The target is DNA polymerase III subunit psi from Ferrimonas balearica: MTTLTPRQQAALEQMGIRPVALRRPKVPLALIHPADMALEQTQLARDLLLLLEQSLEQCPVAHSENEMPAHRYWVMGTPRPGSATHLFTPRLDKPLSVDDKRRIWRSLQRWL

The starting binder is a nanobody (VHH): QVQLVESGGGVVQPGRSLRLSCAASGFGSEDLLEGWYRQAPGKQRELVAYINYDSSIIRYADSVKGRFTISRDNSKNTMYLQMNSLKPEDTAVYYCARFDFLELDKMYWGQGTQVTVSS

Residues are numbered sequentially along each chain, not by an antibody scheme. All structures and changes in binding are computational predictions, and none is confirmed by measurement.

The site is largely helical, combining leucines and Trp105 with charged residues. In the starting binder, Asp31 and Leu33 of CDR1 lie against target Trp105. In CDR2, Tyr50 meets target Leu112 and Arg59 forms a salt bridge with target Glu53. CDR3 spans target residues from Leu44 to Leu51 and from Leu96 to Trp105, while the framework touches target Leu50 and Glu53.

Step 1 applies R59W to the starting design and is classified as strongly affinity-reducing in the prediction. Tryptophan cannot reproduce the salt bridge between binder Arg59 and target Glu53. The variant cannot be placed reliably on the target, so the effects of lost charge and added bulk are not separable. The starting design remains the running best.

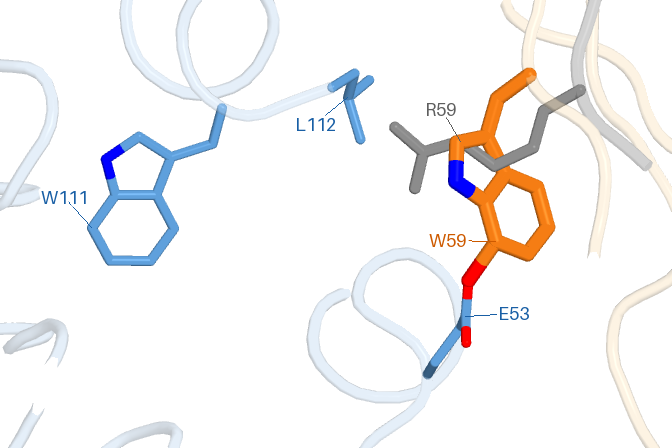
R59W is shown with the old side chain in gray, the new one in orange, and target Glu53, Trp111 and Leu112 in blue. Each close-up shows one of several predicted models, with close polar atoms joined by dashes; the text counts only contacts that most of the models share.

In step 2, the binder bearing D31I is predicted to outperform the running best. Asp31 in CDR1 rests on target Trp105 and makes a backbone hydrogen bond to it, whereas Ile31 retains only the packing. A nonpolar side chain probably suits the indole ring better than a carboxylate, which is costly to remove from water. D31I is carried forward.

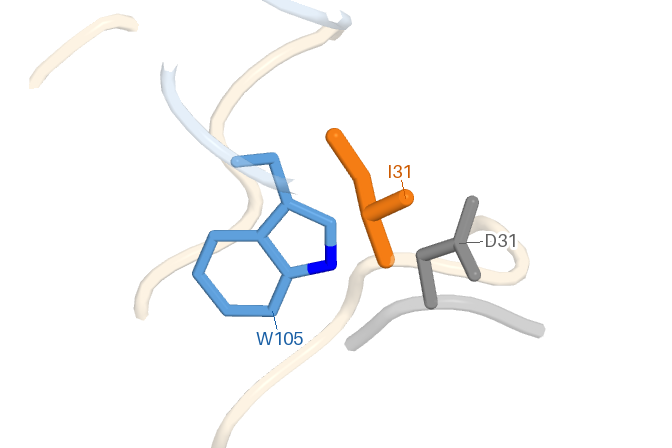
D31I is shown beside target Trp105.

In step 3, given I31Y and M107R together, predicted binding drops sharply. Binder Tyr31 touches target Arg102 as well as Trp105. In CDR3, Arg107 forms a salt bridge with target Asp47, but lacks the backbone hydrogen bond to that residue and the contacts with target Leu50 and Leu51 that Met107 makes. Elsewhere, binder Ile57 reaches target Leu112 and binder Phe99 leaves target Leu44. The new charge pair may be poor compensation for these losses, although neither mutation is tested alone. Both are discarded.

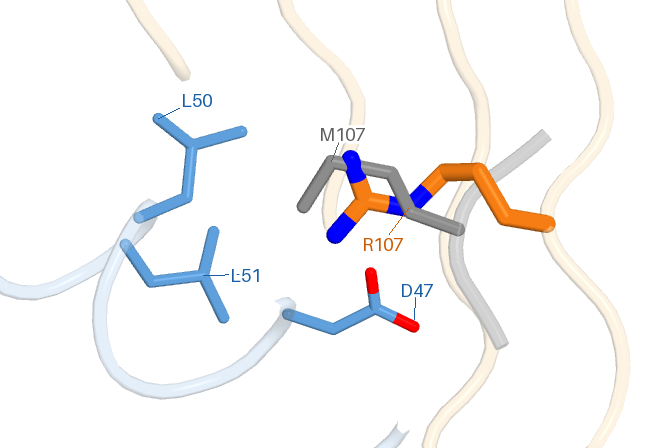
M107R is shown with target Asp47, Leu50 and Leu51.

Step 4 introduces F101M in CDR3, and its computed classification is affinity-neutral. Binder Phe101 contacts target Leu44, Leu96, Lys101, Ile104 and Trp105. Methionine gives up Leu96 and Trp105 but adds a backbone hydrogen bond to target Lys101, which may offset the reduced packing. Phenylalanine is retained.

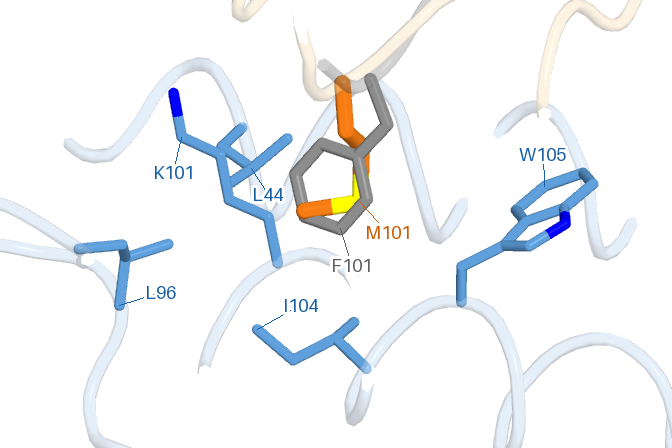
F101M is shown among target Leu44, Leu96, Lys101, Ile104 and Trp105.

In step 5, the binder bearing F99L outperforms the running best in the model. Phe99 in CDR3 presses against target Leu44, Leu48 and Leu51, which the smaller leucine only grazes. Binder Leu33, Tyr50 and Ile57 gain contacts with target Leu112, Leu51 and Trp105, respectively. Meanwhile, binder Phe101 loses target Lys101, and binder Met107 loses target Leu50 and Leu51. Removing the ring may allow CDR1 and CDR2 to settle closer to the target. F99L is carried forward.

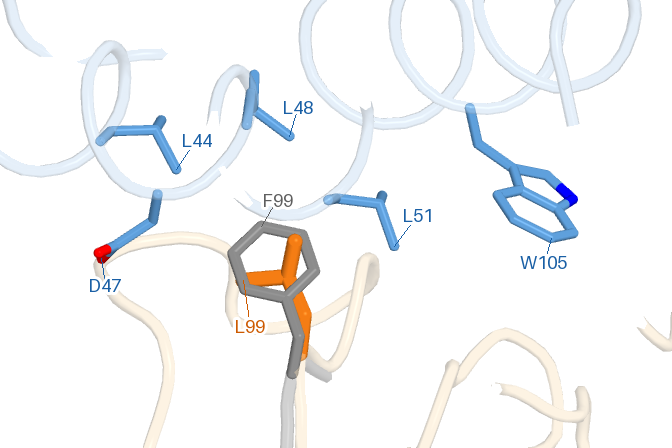
F99L is shown with target Leu44, Asp47, Leu48, Leu51 and Trp105.

In step 6, given E103L and K106R in CDR3, predicted binding rises. Binder Glu103 only brushes target Lys101, whereas Leu103 makes a backbone hydrogen bond to it. Binder Arg106, like the lysine it replaces, has marginal contact with target Asp47. Binder Leu102 also gains a backbone hydrogen bond to target Lys101, and binder Leu104 reaches target Leu96. This suggests a better-seated loop, but the gain cannot be assigned to either mutation. Both are carried forward.

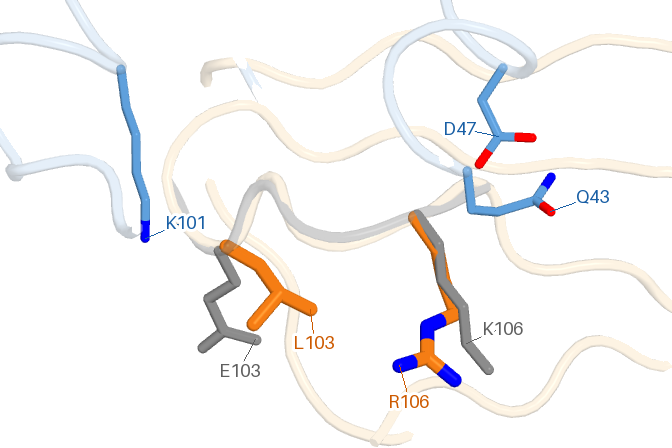
E103L and K106R are shown with target Gln43, Asp47 and Lys101.

Step 7 places I57Y in CDR2 and is predicted to be strongly affinity-reducing. Binder Ile57 fits against target Trp105, Gln109 and Leu112. Tyrosine keeps only Leu112, adding a hydrogen bond to its backbone, and binder Leu33 loses contact with that same residue. The new bond apparently cannot replace the fit of a compact, branched side chain. Ile57 stays.

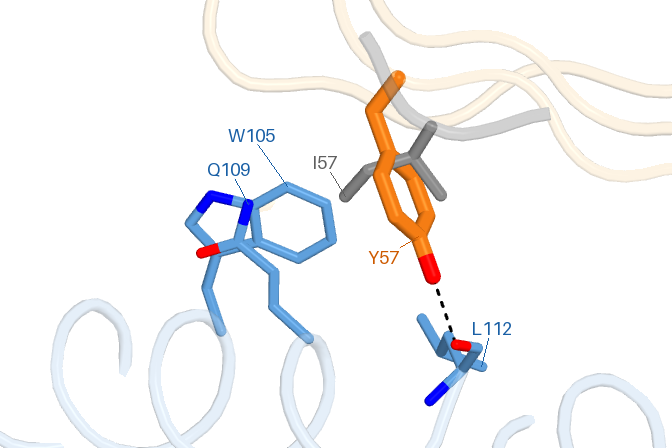
I57Y is shown with target Trp105, Gln109 and Leu112.

In step 8, the binder bearing L104P is predicted to underperform the running best by a wide margin. Leu104 in CDR3 occupies a patch formed by target Leu44, Leu96, Lys101 and Ile104, while proline makes no persistent contact with the target. Its short ring probably leaves the patch uncovered and may also distort the loop backbone. The mutation is discarded.

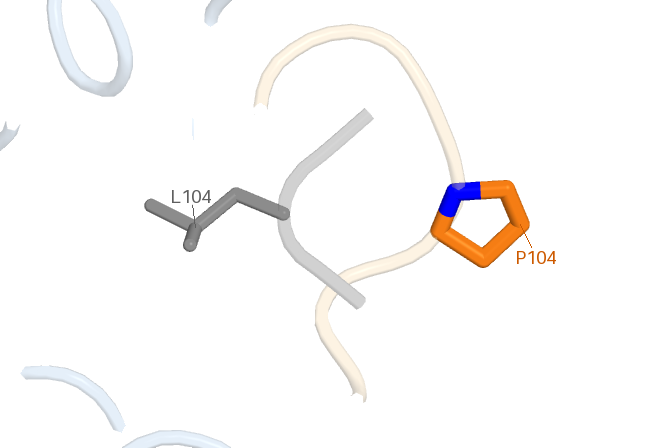
L104P is shown with the previous binder superimposed on the variant, and no target residue near enough to be drawn.

In step 9, given L104E, computed binding drops. Binder Glu104 merely skims target Lys101 and leaves the rest of the patch. Binder Leu102 and Leu103 lose their backbone hydrogen bonds to that lysine, and binder Ile57 loses target Leu112. Despite the nearby positive charge, this mostly nonpolar surface appears ill suited to a carboxylate. Leu104 stays.

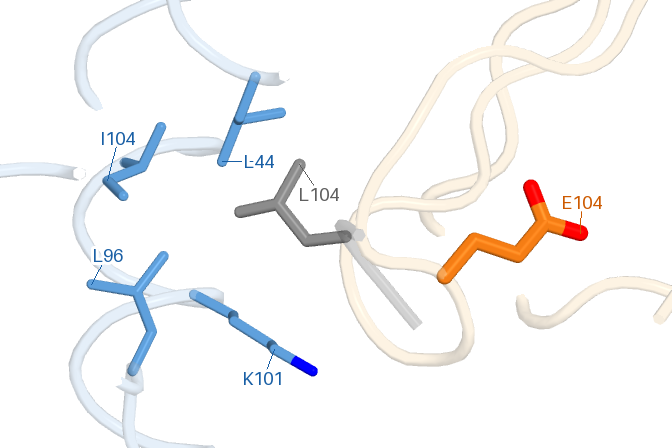
L104E is shown with target Leu44, Leu96, Lys101 and Ile104.

Step 10 tests L104F, and its predicted classification is affinity-neutral. Binder Phe104 preserves the contacts of leucine and adds target Leu48, without a clear benefit. Together with the proline and glutamate variants, this suggests that the position needs a sizeable hydrophobic side chain, either aliphatic or aromatic. The running best keeps leucine.

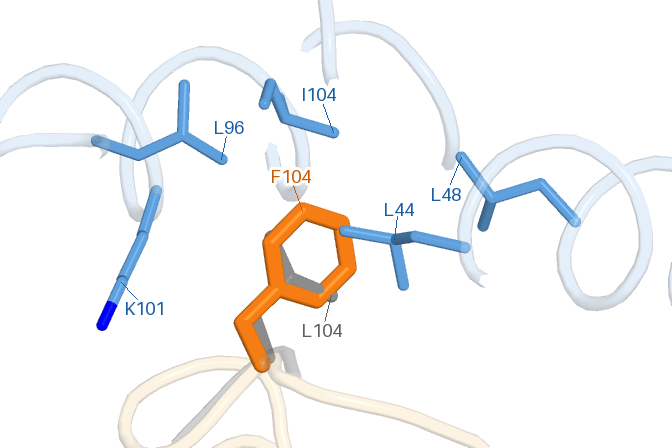
L104F is shown with target Leu44, Leu48, Leu96, Lys101 and Ile104.

In step 11, the binder bearing R59I is expected to underperform the running best. By this stage, binder Arg59 makes only glancing contact with target Glu53 and Leu112. Isoleucine retains the faint contact with Leu112 alone, and binder Ile57 separates from target Trp105. Arginine may still contribute a longer-range attraction to the glutamate, which would also fit the R59W result. Arg59 is retained.

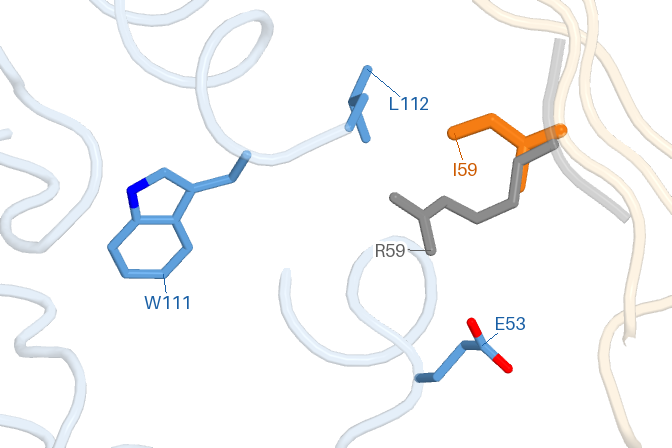
R59I is shown with target Glu53, Trp111 and Leu112.

In step 12, given L102I in CDR3, modelled binding drops. Binder residue 102 keeps its backbone hydrogen bond to target Lys101, but neighbouring Leu103 loses its own, and binder Ile57 comes away from target Trp105 and Leu112. Isoleucine branches closer to the backbone than leucine, which could shift the loop and with it the seating of the binder. Leu102 stays.

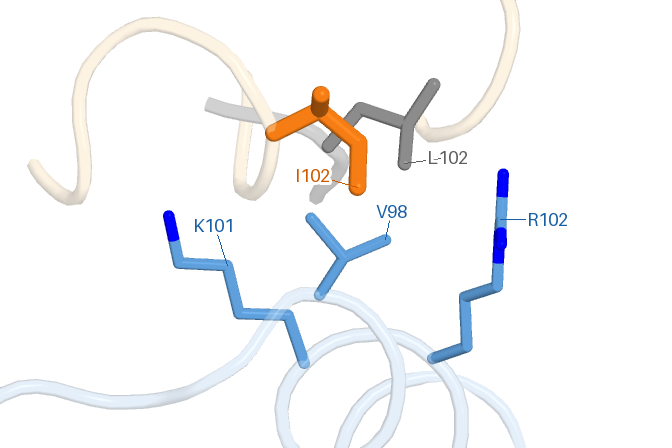
L102I is shown with target Val98, Lys101 and Arg102.

Step 13 combines I31W with R59L and is computed to be affinity-reducing. Binder Trp31 extends beyond target Trp105 to Lys101 and Arg102, while binder Leu59 loses the light contact with target Glu53. Binder Tyr37 gains a hydrogen bond to the backbone of target Leu50, and binder Phe101 reaches target Leu51. However, binder Leu33 and Ile57 both leave target Trp105, and Leu33 also leaves target Leu112. These losses may outweigh the gains, though the share of each mutation is unresolved. Neither is kept.

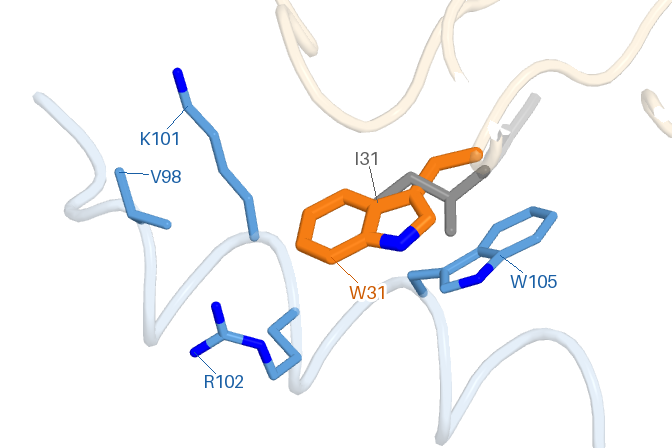
I31W is shown with target Val98, Lys101, Arg102 and Trp105.

In step 14, the binder bearing L33T is predicted to fall far short of the running best. Leu33 in CDR1 bridges target Leu51, Trp105 and Leu112, of which threonine reaches only Trp105. Binder Ile57 also loses target Trp105, and binder Leu104 loses target Leu96. Threonine is probably too short and too polar for this hydrophobic surface. Leu33 is retained.

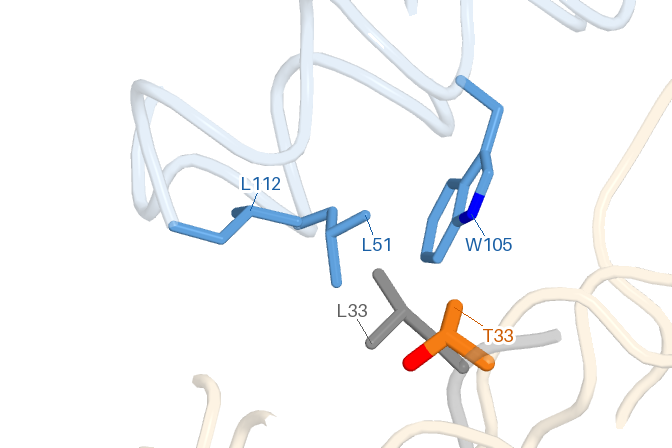
L33T is shown with target Leu51, Trp105 and Leu112.

In step 15, given L104Y and M107V, predicted binding drops steeply. In the running best, Leu104 covers the patch around target Leu96, and Met107 engages target Asp47 through packing and a backbone hydrogen bond. The variant has no reliable modelled arrangement, so its contacts cannot explain the result. A buried tyrosine hydroxyl or the short, branched valine could each be unfavorable. Both mutations are discarded.

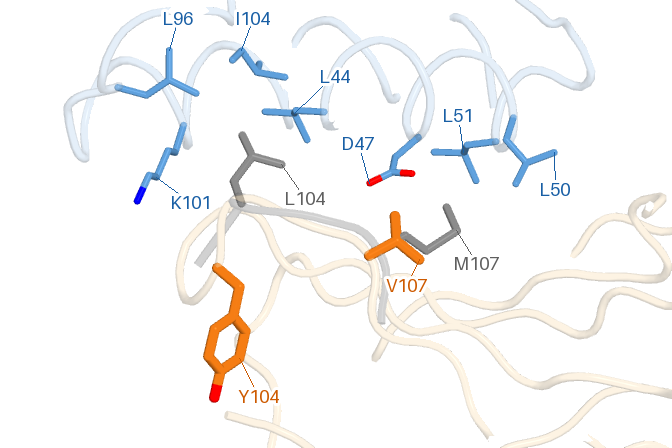
L104Y and M107V are shown with the variant superimposed on the earlier design, beside target Leu44, Asp47, Leu50, Leu51, Leu96, Lys101 and Ile104.

Step 16 pairs N52W with L102W and is classified as strongly affinity-reducing in the model. Asn52 in CDR2 scarcely reaches target Trp105, whereas Trp52 lies against target Trp105, Leu108, Gln109 and Leu112. Binder Trp102 keeps the backbone hydrogen bond to target Lys101 and adds target Val98. Binder Phe101 trades target Leu48 for Lys101 and Arg102, while binder Leu33 and Ile57 lose target Leu112 and Trp105, respectively. The large rings may displace side chains that already fit, although neither mutation is isolated. Neither is kept.

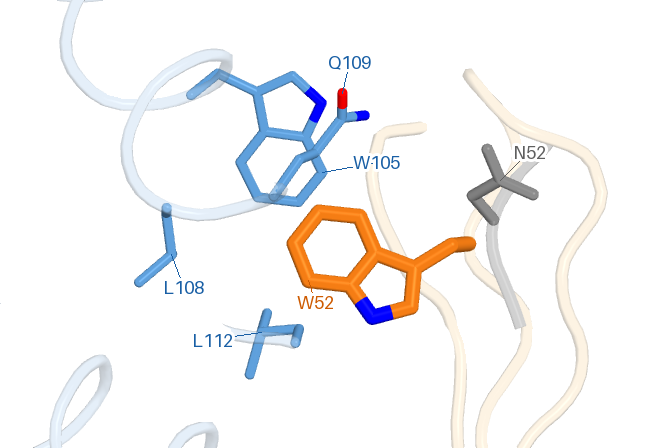
N52W is shown with target Trp105, Leu108, Gln109 and Leu112.

The overall best is the design from step 6, which carries D31I, F99L, E103L and K106R. Its interface is modelled with confidence, and it is predicted to bind far better than the starting design.

Its sequence is: QVQLVESGGGVVQPGRSLRLSCAASGFGSEILLEGWYRQAPGKQRELVAYINYDSSIIRYADSVKGRFTISRDNSKNTMYLQMNSLKPEDTAVYYCARLDFLLLDRMYWGQGTQVTVSS

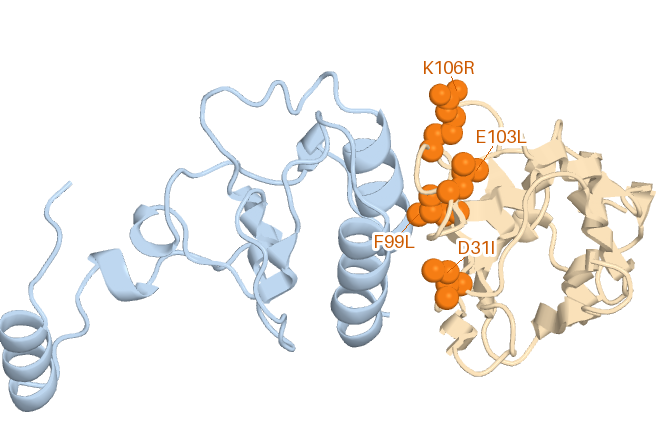
The final complex is shown with the target in pale blue, the binder in pale orange, and the side chains that differ from the start as orange spheres.

The predictions favor a binder that covers the surface around target Trp105 and Leu112 with medium-sized aliphatic side chains, namely Ile31, Leu33 and Ile57, supported by Tyr50 and Phe101. In CDR3, they favor leucine over phenylalanine at 99, leucine or phenylalanine at 104, and Leu103 with Arg106 as a pair. The favored loop makes backbone hydrogen bonds from Leu102 and Leu103 to target Lys101, and from Met107 to target Asp47. Arginine is preferred at binder position 59, near target Glu53, while framework Tyr37 and Trp109 cover target Leu50.

In the binder, the predictions disfavor threonine at 33, tyrosine at 57, hydrophobic replacements at 59, isoleucine at 102, and proline or glutamate at 104. Large aromatics at 31, 52 and 102 and replacements of Met107 also fare poorly, though they are tested only in pairs. Added bulk is not expected to help when its new contacts come at the expense of those made by binder Leu33 and Ile57.